# Mutational analysis of a minibinder against ArcA

The target is the aerobic respiration control protein ArcA.

Target sequence: MQTPQILIVEDEQVTRNTLKSIFEAEGYAVFEASDGEEMNQILSDKSVNLVIMDINLPGKNGLLLARELREQADVALMFLTGRDNEVDKILGLEIGADDYITKPFNPRELTIRARNLLSRSMTPNTVQEEK

Starting minibinder sequence: MSRYERLKERFDKALDKASDKIFNKHQPAFIAMFEFFYMKASSAERYAAAGYDLEKIYDKIEKLLDEIFEDIKNQ

Structure prediction before any mutation:
């Protein structure tokens, strides 16, 4: 199997550098983007398996970019969020999800969740749709 | 269209139409609904299998969307 390729989309440099260091230490190839334009250029130029995106990009841009990704790509997506108890209470849903992690994040939890998402998107799977 | 699909369409319109001010005012609701509709680990099927009452979740989503659209109407 090829080394998993991770794209980090985060406008804050210290956070972006921290994420890069965590994933490179785990043996991943890491690309960086500070905004949606850089993200789209990298996605057109590189093979990316997982996008890790800060939901708090300026305004509503994080959710708009994430929706665009969900409509077009087979790329796995994880949100970094300032999510708190208020978000969990909105719909009363407490099932944990590998698709997001709250800031400040635990590096071990982050890498475990990323591995889970990558295993679901990259593993050859008997669940294939025929033509 | 199913109730799920109608609510997802309303959510998409709210996200498209909301100003940054309205988005920020309702940010937890936008995030929760986005996770419900778009994040793979948070699908309606998984919630139903875990024993959640989907109709109650849909009722909450509808109320949130009503509030957001009221703000959009008044902008």
């Amino acid at each position: 199997m090829q080394t998993p390729q991770i794209l980090i989309v985060e406008d804050e440099q210290v956070t972006r550098n921290t994420l890069k260091s965590i994933f490179e230490a785990e043996g991943y190839a890491v690309f960086e983007a500070s905004d949606g334009e850089e993200m789209n250029q990298i996605l057109s130029d590189k093979s990316v398996n997982l996008v890790i995106m800060d939901i708090n990009l300026p305004g509503k841009n994080g959710l708009l970019l994430a929706r665009e990704l969900r409509e077009q790509a087979d790329v796995a997506l994880m949100f970094l969020t300032g999510r708190d108890n208020e978000v969990d209470k909105i719909l009363g849903l407490e099932i944990g999800a590998d698709d997001y992690i709250t800031k400040p994040f635990n590096p071990r939890e982050l890498t475990i969740r990323a591995r889970n998402l990558l295993s679901r998107s990259m593993t050859p799977n008997t669940v294939q749709e025929e033509k | 269209m199913s109730r799920y699909e109608r609510l997802k369409e309303r959510f998409d319109k709210a996200l498209d139409k909301a100003s940054d001010k309205i988005f920020n005012k309702h940010q937890p609701a936008f995030i929760a609904m986005f996770e419900f509709f778009y994040m793979k680990a948070s699908s309606a099927e998984r919630y139903a299998a875990a024993g959640y009452d989907l109709e109650k979740i849909y009722d909450k989503i509808e109320k949130l969307l009503d509030e957001i659209f009221e703000d959009i109407k008044n902008q």

All structures and binding effects here are model predictions, and experiments might show something different.

## 1. L15K/F34N

The L15K/F34N variant greatly underperforms the starting design in silico, so the starting design remains the template. Binder Leu15, in helix 1, lies against target Lys60, Leu63 and Leu64, while Phe34, in helix 2, meets target Leu63, Ala66, Arg67 and Phe79. The variant cannot be placed reliably on the target. Polar side chains probably suit this largely nonpolar patch poorly, though either mutation could be responsible.

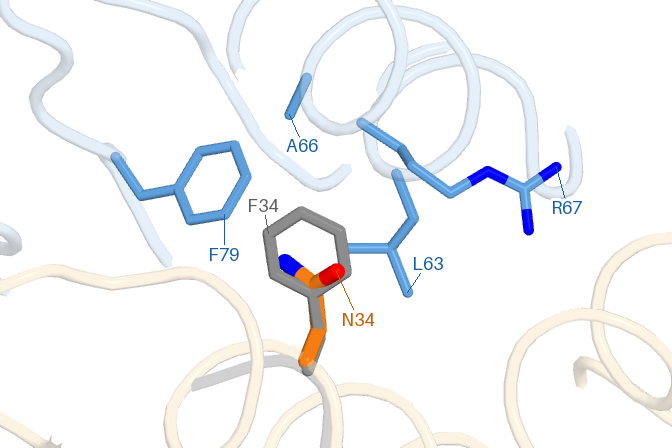
F34N overlaid on the template's pose, with the old side chain gray, the new one orange, and target Leu63, Ala66, Arg67 and Phe79 blue. In every panel, a dashed line is a polar contact in that particular model; the text goes by what most predictions agree on, which may be fewer bonds.

## 2. K40I

K40I is expected to hurt severely and is dropped. Binder Lys40, in the loop after helix 2, rests against target Arg70 and forms a backbone hydrogen bond with target Asp99. Isoleucine removes a close pairing of positive charges, yet no dependable binding mode emerges. The contacts do not explain this, although a β-branched, nonpolar residue may suit the loop poorly.

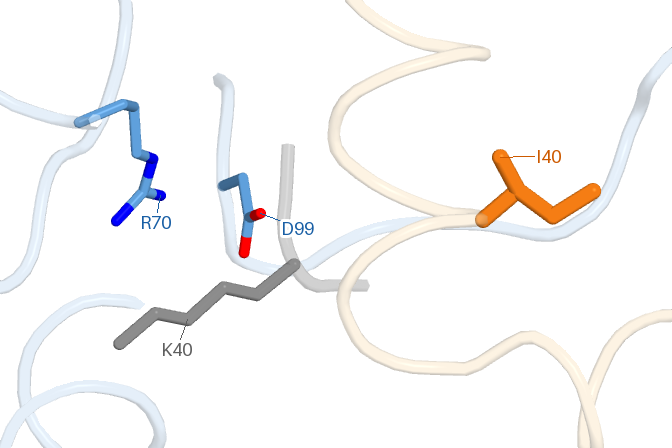
K40I overlaid on the template's pose, with target Arg70 and Asp99.

## 3. F23L/Y52F

F23L/Y52F performs on a par with the template in silico and is not adopted. In helix 2, Phe23 contacts target Gly59, Lys60 and Leu63, whereas Leu23 meets Asn61. At binder loop position 52, phenylalanine keeps target Leu93 but loses Ile95 and the hydrogen bond to the Glu94 backbone. New packing by binder Leu15, Gln27 and Phe30 may offset these losses.

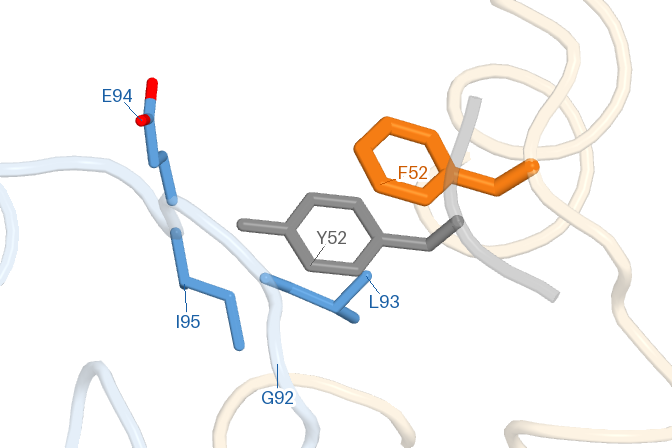
Y52F beside target Gly92, Leu93, Glu94 and Ile95.

## 4. L15Y

With L15Y, the design underperforms by a wide margin in silico, and leucine stays. Binder Leu15 fits against target Lys60, Leu63 and Leu64, but the tyrosine variant has no well-defined position on the target. This single mutation shows that the site is sensitive in its own right, perhaps because it cannot accommodate a bulky ring with a polar tip.

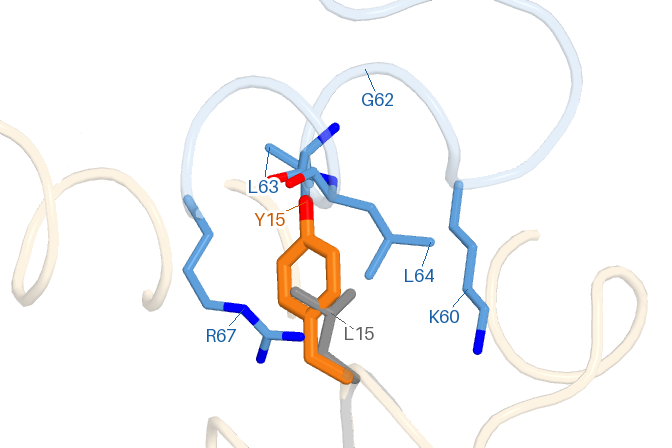
L15Y overlaid on the template's pose, near target Lys60, Leu63, Leu64 and Arg67.

## 5. Y38D/M39G

Y38D/M39G is expected to hurt greatly, leaving the template unchanged. Binder Tyr38, at the end of helix 2, lies along target Arg67 and Arg70, and the adjoining loop residue Met39 reaches target Phe79 and Asp99. The variant's contacts are unresolved. Although aspartate could complement the arginines, the pair removes much packing surface, and glycine may loosen the loop.

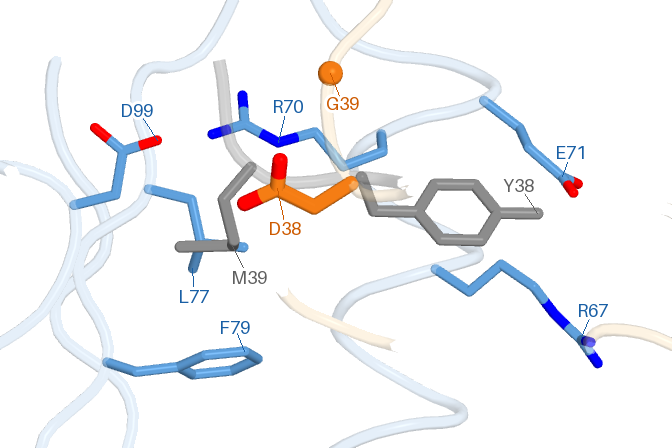
Y38D/M39G overlaid on the template's pose, near target Arg67, Arg70, Phe79 and Asp99.

## 6. E35M/S42Y

E35M/S42Y outperforms the template in silico, and both mutations are carried forward. In helix 2, Glu35 forms a salt bridge with target Arg83 and touches Tyr100. Met35 gives up the bridge and lies against target Ile95, Asp99 and Tyr100, while binder Tyr47, Ala50 and Tyr52 lose contact with Ile95. In the binder loop, Ser42 has no persistent partner, and Tyr42 only grazes target Gly96 and Arg120. A flexible nonpolar side chain plausibly suits the surface around Ile95 better than a carboxylate, but neither mutation is tested alone.

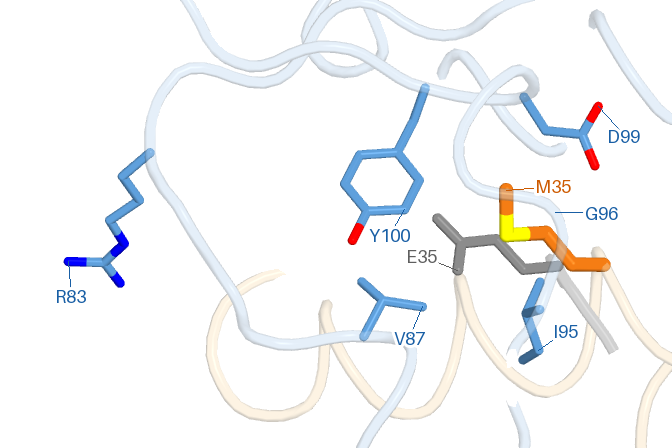
E35M among target Arg83, Val87, Ile95, Asp99 and Tyr100.

## 7. D16L/F36M

D16L/F36M markedly underperforms the new template in silico and is discarded. Binder Asp16, in helix 1, forms a salt bridge with target Arg67, and Phe36, in helix 2, covers target Leu91 and Leu93. No trustworthy complex is obtained for the variant. The cause could be the lost charge pair, the lost aromatic ring or both.

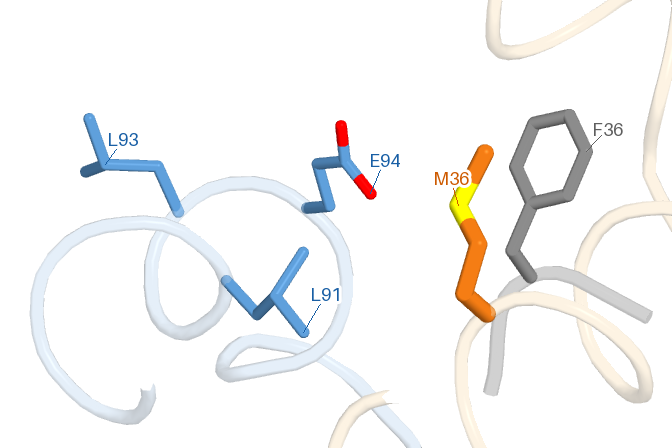
F36M with target Leu91, Leu93 and Glu94.

## 8. Q27M/P28Y

Q27M/P28Y is expected to make little difference and is not retained. In helix 2, Gln27 hydrogen-bonds to target Asn56 and Asn85, whereas Met27 simply rests against Asn56. Binder Pro28 touches target Asn85 and Ile90, while Tyr28 keeps Ile90, reaches Glu86 and hydrogen-bonds to Asn56. The tyrosine may therefore replace some of the polar contact that the glutamine supplies.

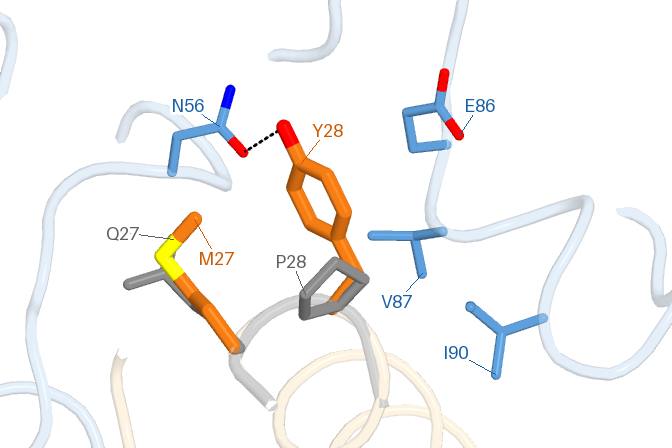
Q27M/P28Y with target Asn56, Glu86, Val87 and Ile90, the template overlaid on the variant's pose.

## 9. I31F/E45Q

The I31F/E45Q variant roughly matches the template in silico and is set aside. Binder Ile31, in helix 2, contacts target Ile55 and Val87, and phenylalanine extends this to Phe79 and Tyr100. Binder Met35 meanwhile exchanges target Tyr100 for Phe79, so the larger ring may mostly redistribute packing. In helix 3, Glu45 has no stable partner, and Gln45 only brushes target Glu130.

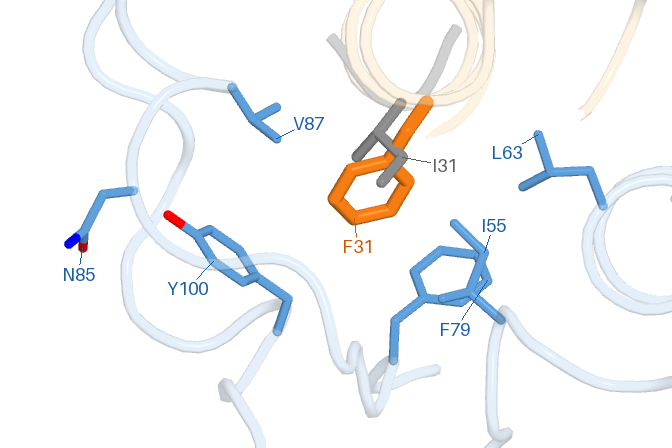
I31F among target Ile55, Phe79, Val87 and Tyr100.

## 10. D12Y

D12Y is expected to hurt, so aspartate is kept. Binder Asp12, in helix 1, holds target Arg67 through a salt bridge and a backbone hydrogen bond. Tyr12 merely lies against that arginine, and the salt bridge from binder Asp16 disappears too. Binder Tyr38 gains a hydrogen bond to Arg67 but leaves target Arg70. The result suggests that Arg67 is better served by acidic partners.

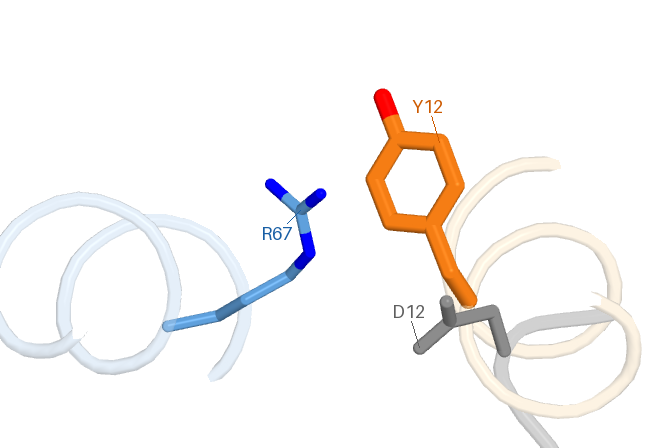
D12Y beside target Arg67.

## 11. F34K/E45L

F34K/E45L underperforms heavily in silico and is rejected. Binder Phe34 occupies the patch formed by target Leu63, Ala66, Arg67 and Phe79, while binder Glu45 makes no lasting contact. The variant's placement is uncertain. A positive charge in nonpolar surroundings next to Arg67 is the likelier problem, although an effect of E45L cannot be excluded.

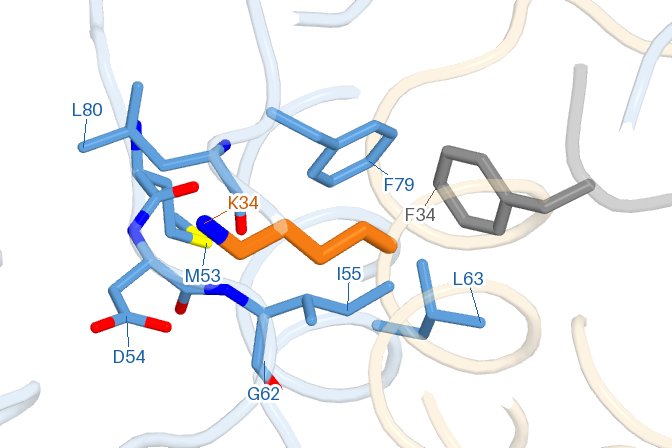
F34K overlaid on the template's pose, near target Met53, Ile55, Leu63 and Phe79.

## 12. A41K

A41K is expected to be neutral, and the template stands. Binder loop residue Ala41 has no consistent target contact in this template. Lys41 forms a salt bridge with target Asp98 but also approaches target Arg120, so attraction and repulsion may roughly cancel.

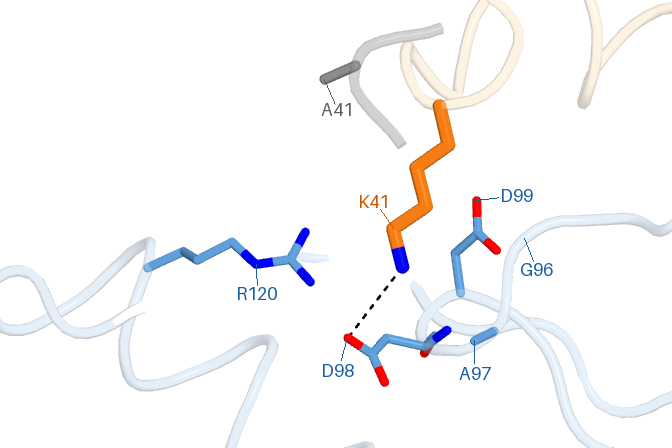
A41K with target Asp98, Asp99 and Arg120, the template overlaid on the variant's pose.

## 13. D20N

D20N leaves performance in silico essentially unchanged and is not carried forward. Binder Asp20, in helix 2, does not steadily engage the target, and Asn20 only skims target Lys60. The charge at this peripheral position appears to matter little.

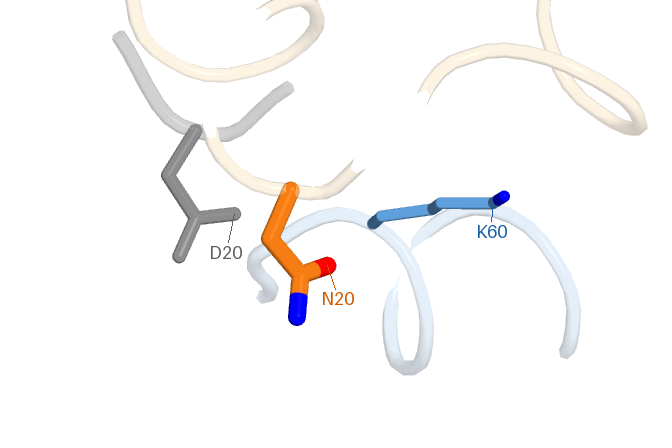
D20N beside target Lys60.

## 14. F30E

F30E is expected to hurt substantially, and phenylalanine stays. Binder Phe30, in helix 2, makes only glancing contact with target Leu63, yet the variant yields no credible bound arrangement. So slight a contact does not explain the loss. The ring may support the binder's own fold, or a carboxylate may be poorly tolerated beside the nonpolar interface.

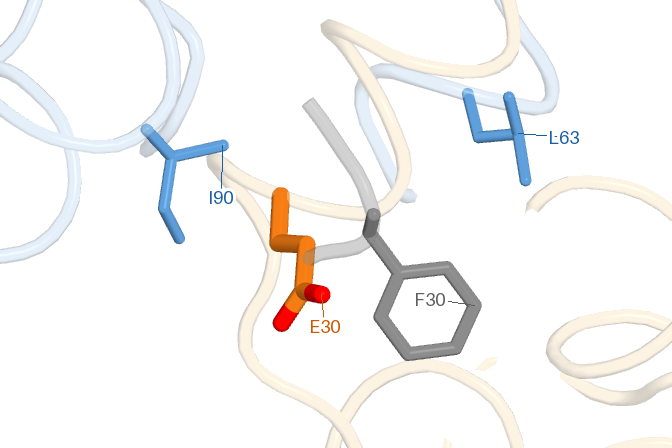
F30E with target Leu63 and Ile90.

## 15. Q27S/F34Y

Q27S/F34Y strongly underperforms in silico, and neither mutation is kept. Binder Gln27 hydrogen-bonds to target Asn56 and Asn85, and binder Phe34 sits against target Leu63, Ala66, Arg67 and Phe79. The new contacts cannot be assigned. Because Gln27 is replaceable in variant 8, and every variant altering Phe34 fares badly, suspicion falls on the added tyrosine hydroxyl. The short serine could also contribute.

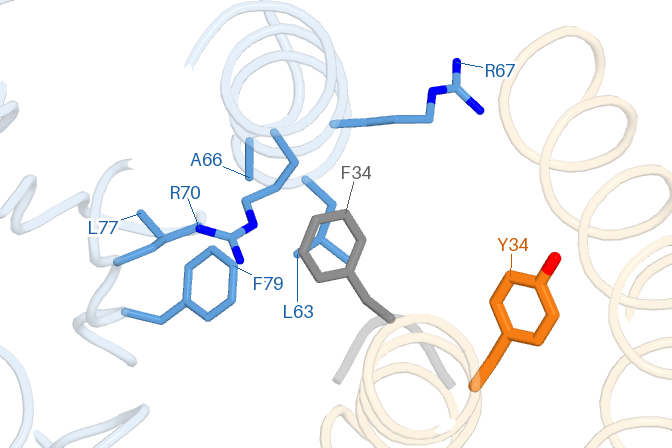
F34Y overlaid on the template's pose, near target Leu63, Ala66, Arg67, Leu77 and Phe79.

## 16. K13E

K13E is expected to help, and this variant becomes the template. Neither lysine nor glutamate at this helix 1 position makes sustained contact with the target. Elsewhere, binder Gln27 gains target Ile55, binder Ile31 gains target Asn85, binder Met35 moves from target Tyr100 to Phe79, and binder Phe36 loses target Leu91. These shifts offer no clear explanation. Extra negative charge near binder Asp12 and Asp16 may favor the approach to target Arg67.

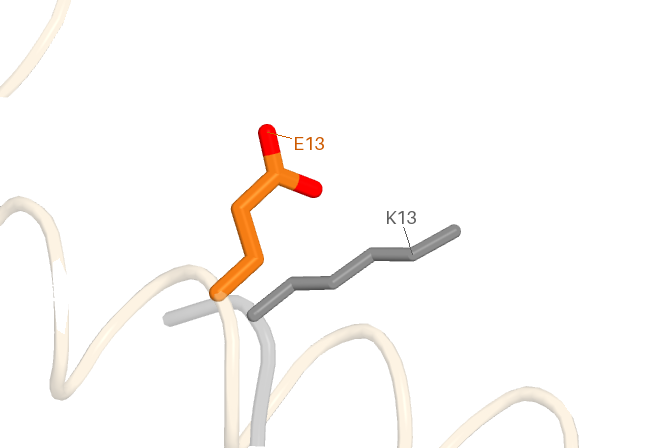
K13E, with no target residue close enough to be drawn.

## 17. L15R/F30L

L15R/F30L underperforms the updated template drastically in silico and is not adopted. Binder Leu15 nestles against target Leu63 and Leu64, and binder Phe30 lightly touches Leu63. The variant settles into no reliable orientation. Arginine probably disrupts the leucine cluster, consistent with the lysine and tyrosine variants at position 15, but losing the Phe30 ring may matter as well.

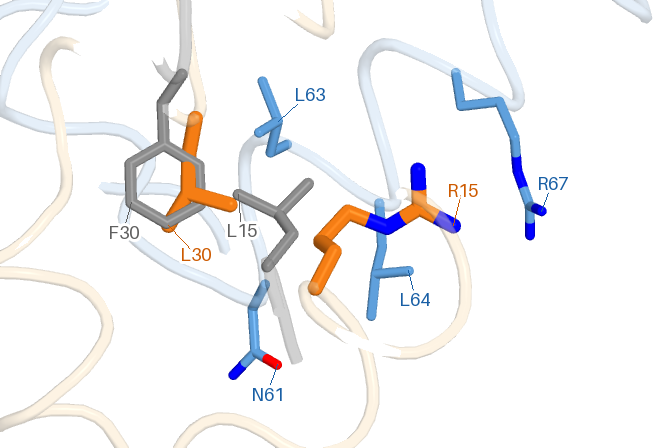
L15R/F30L with target Asn61, Leu63, Leu64 and Arg67.

## Final design and what the target favors

The best design carries K13E/E35M/S42Y. It far outperforms the starting design in silico, and its interface is predicted with confidence.

Final sequence: MSRYERLKERFDEALDKASDKIFNKHQPAFIAMFMFFYMKAYSAERYAAAGYDLEKIYDKIEKLLDEIFEDIKNQ

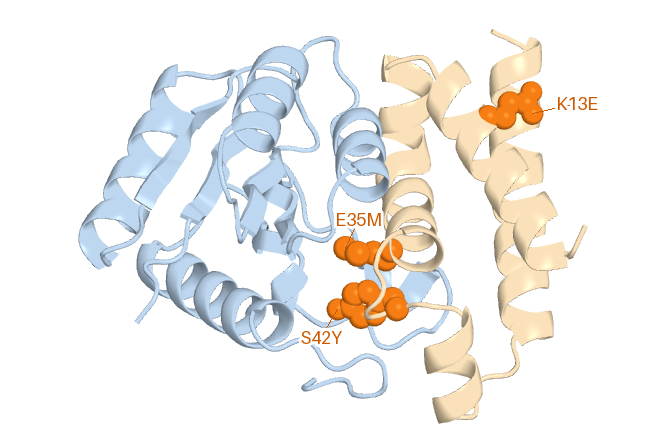
The final complex, with the target pale blue, the binder pale orange and the K13E/E35M/S42Y side chains as orange spheres.

The predictions favor a nonpolar center, with binder Leu15 against target Leu63 and Leu64, and binder Phe34 between target Leu63, Ala66, Arg67 and Phe79. They also favor Met35 and Tyr42 as a pair. In the final model both contact target Ile95 and Asp99, and Tyr42 hydrogen-bonds to Asp99 and the Gly96 backbone. Binder Ala32, Ile57, Ile61 and Leu64 cover the target's Ile90, Leu91 and Leu93, although no variant tests them.

Around this center, the models prefer acidic residues on helix 1, with Asp12 and Asp16 paired with target Arg67 and Glu13 nearby. They also support keeping binder Phe30, the Tyr38 and Met39 pair, and Lys40, which ends in a salt bridge with target Asp74. Binder positions 20, 23, 27, 28, 31, 41, 45 and 52 each accept a substitution in some variant without predicted gain.

The predictions argue against charged or bulky polar residues at position 15, added polarity at 30 or 34, tyrosine at 12 and isoleucine at 40, though the evidence at 34 comes entirely from paired mutations.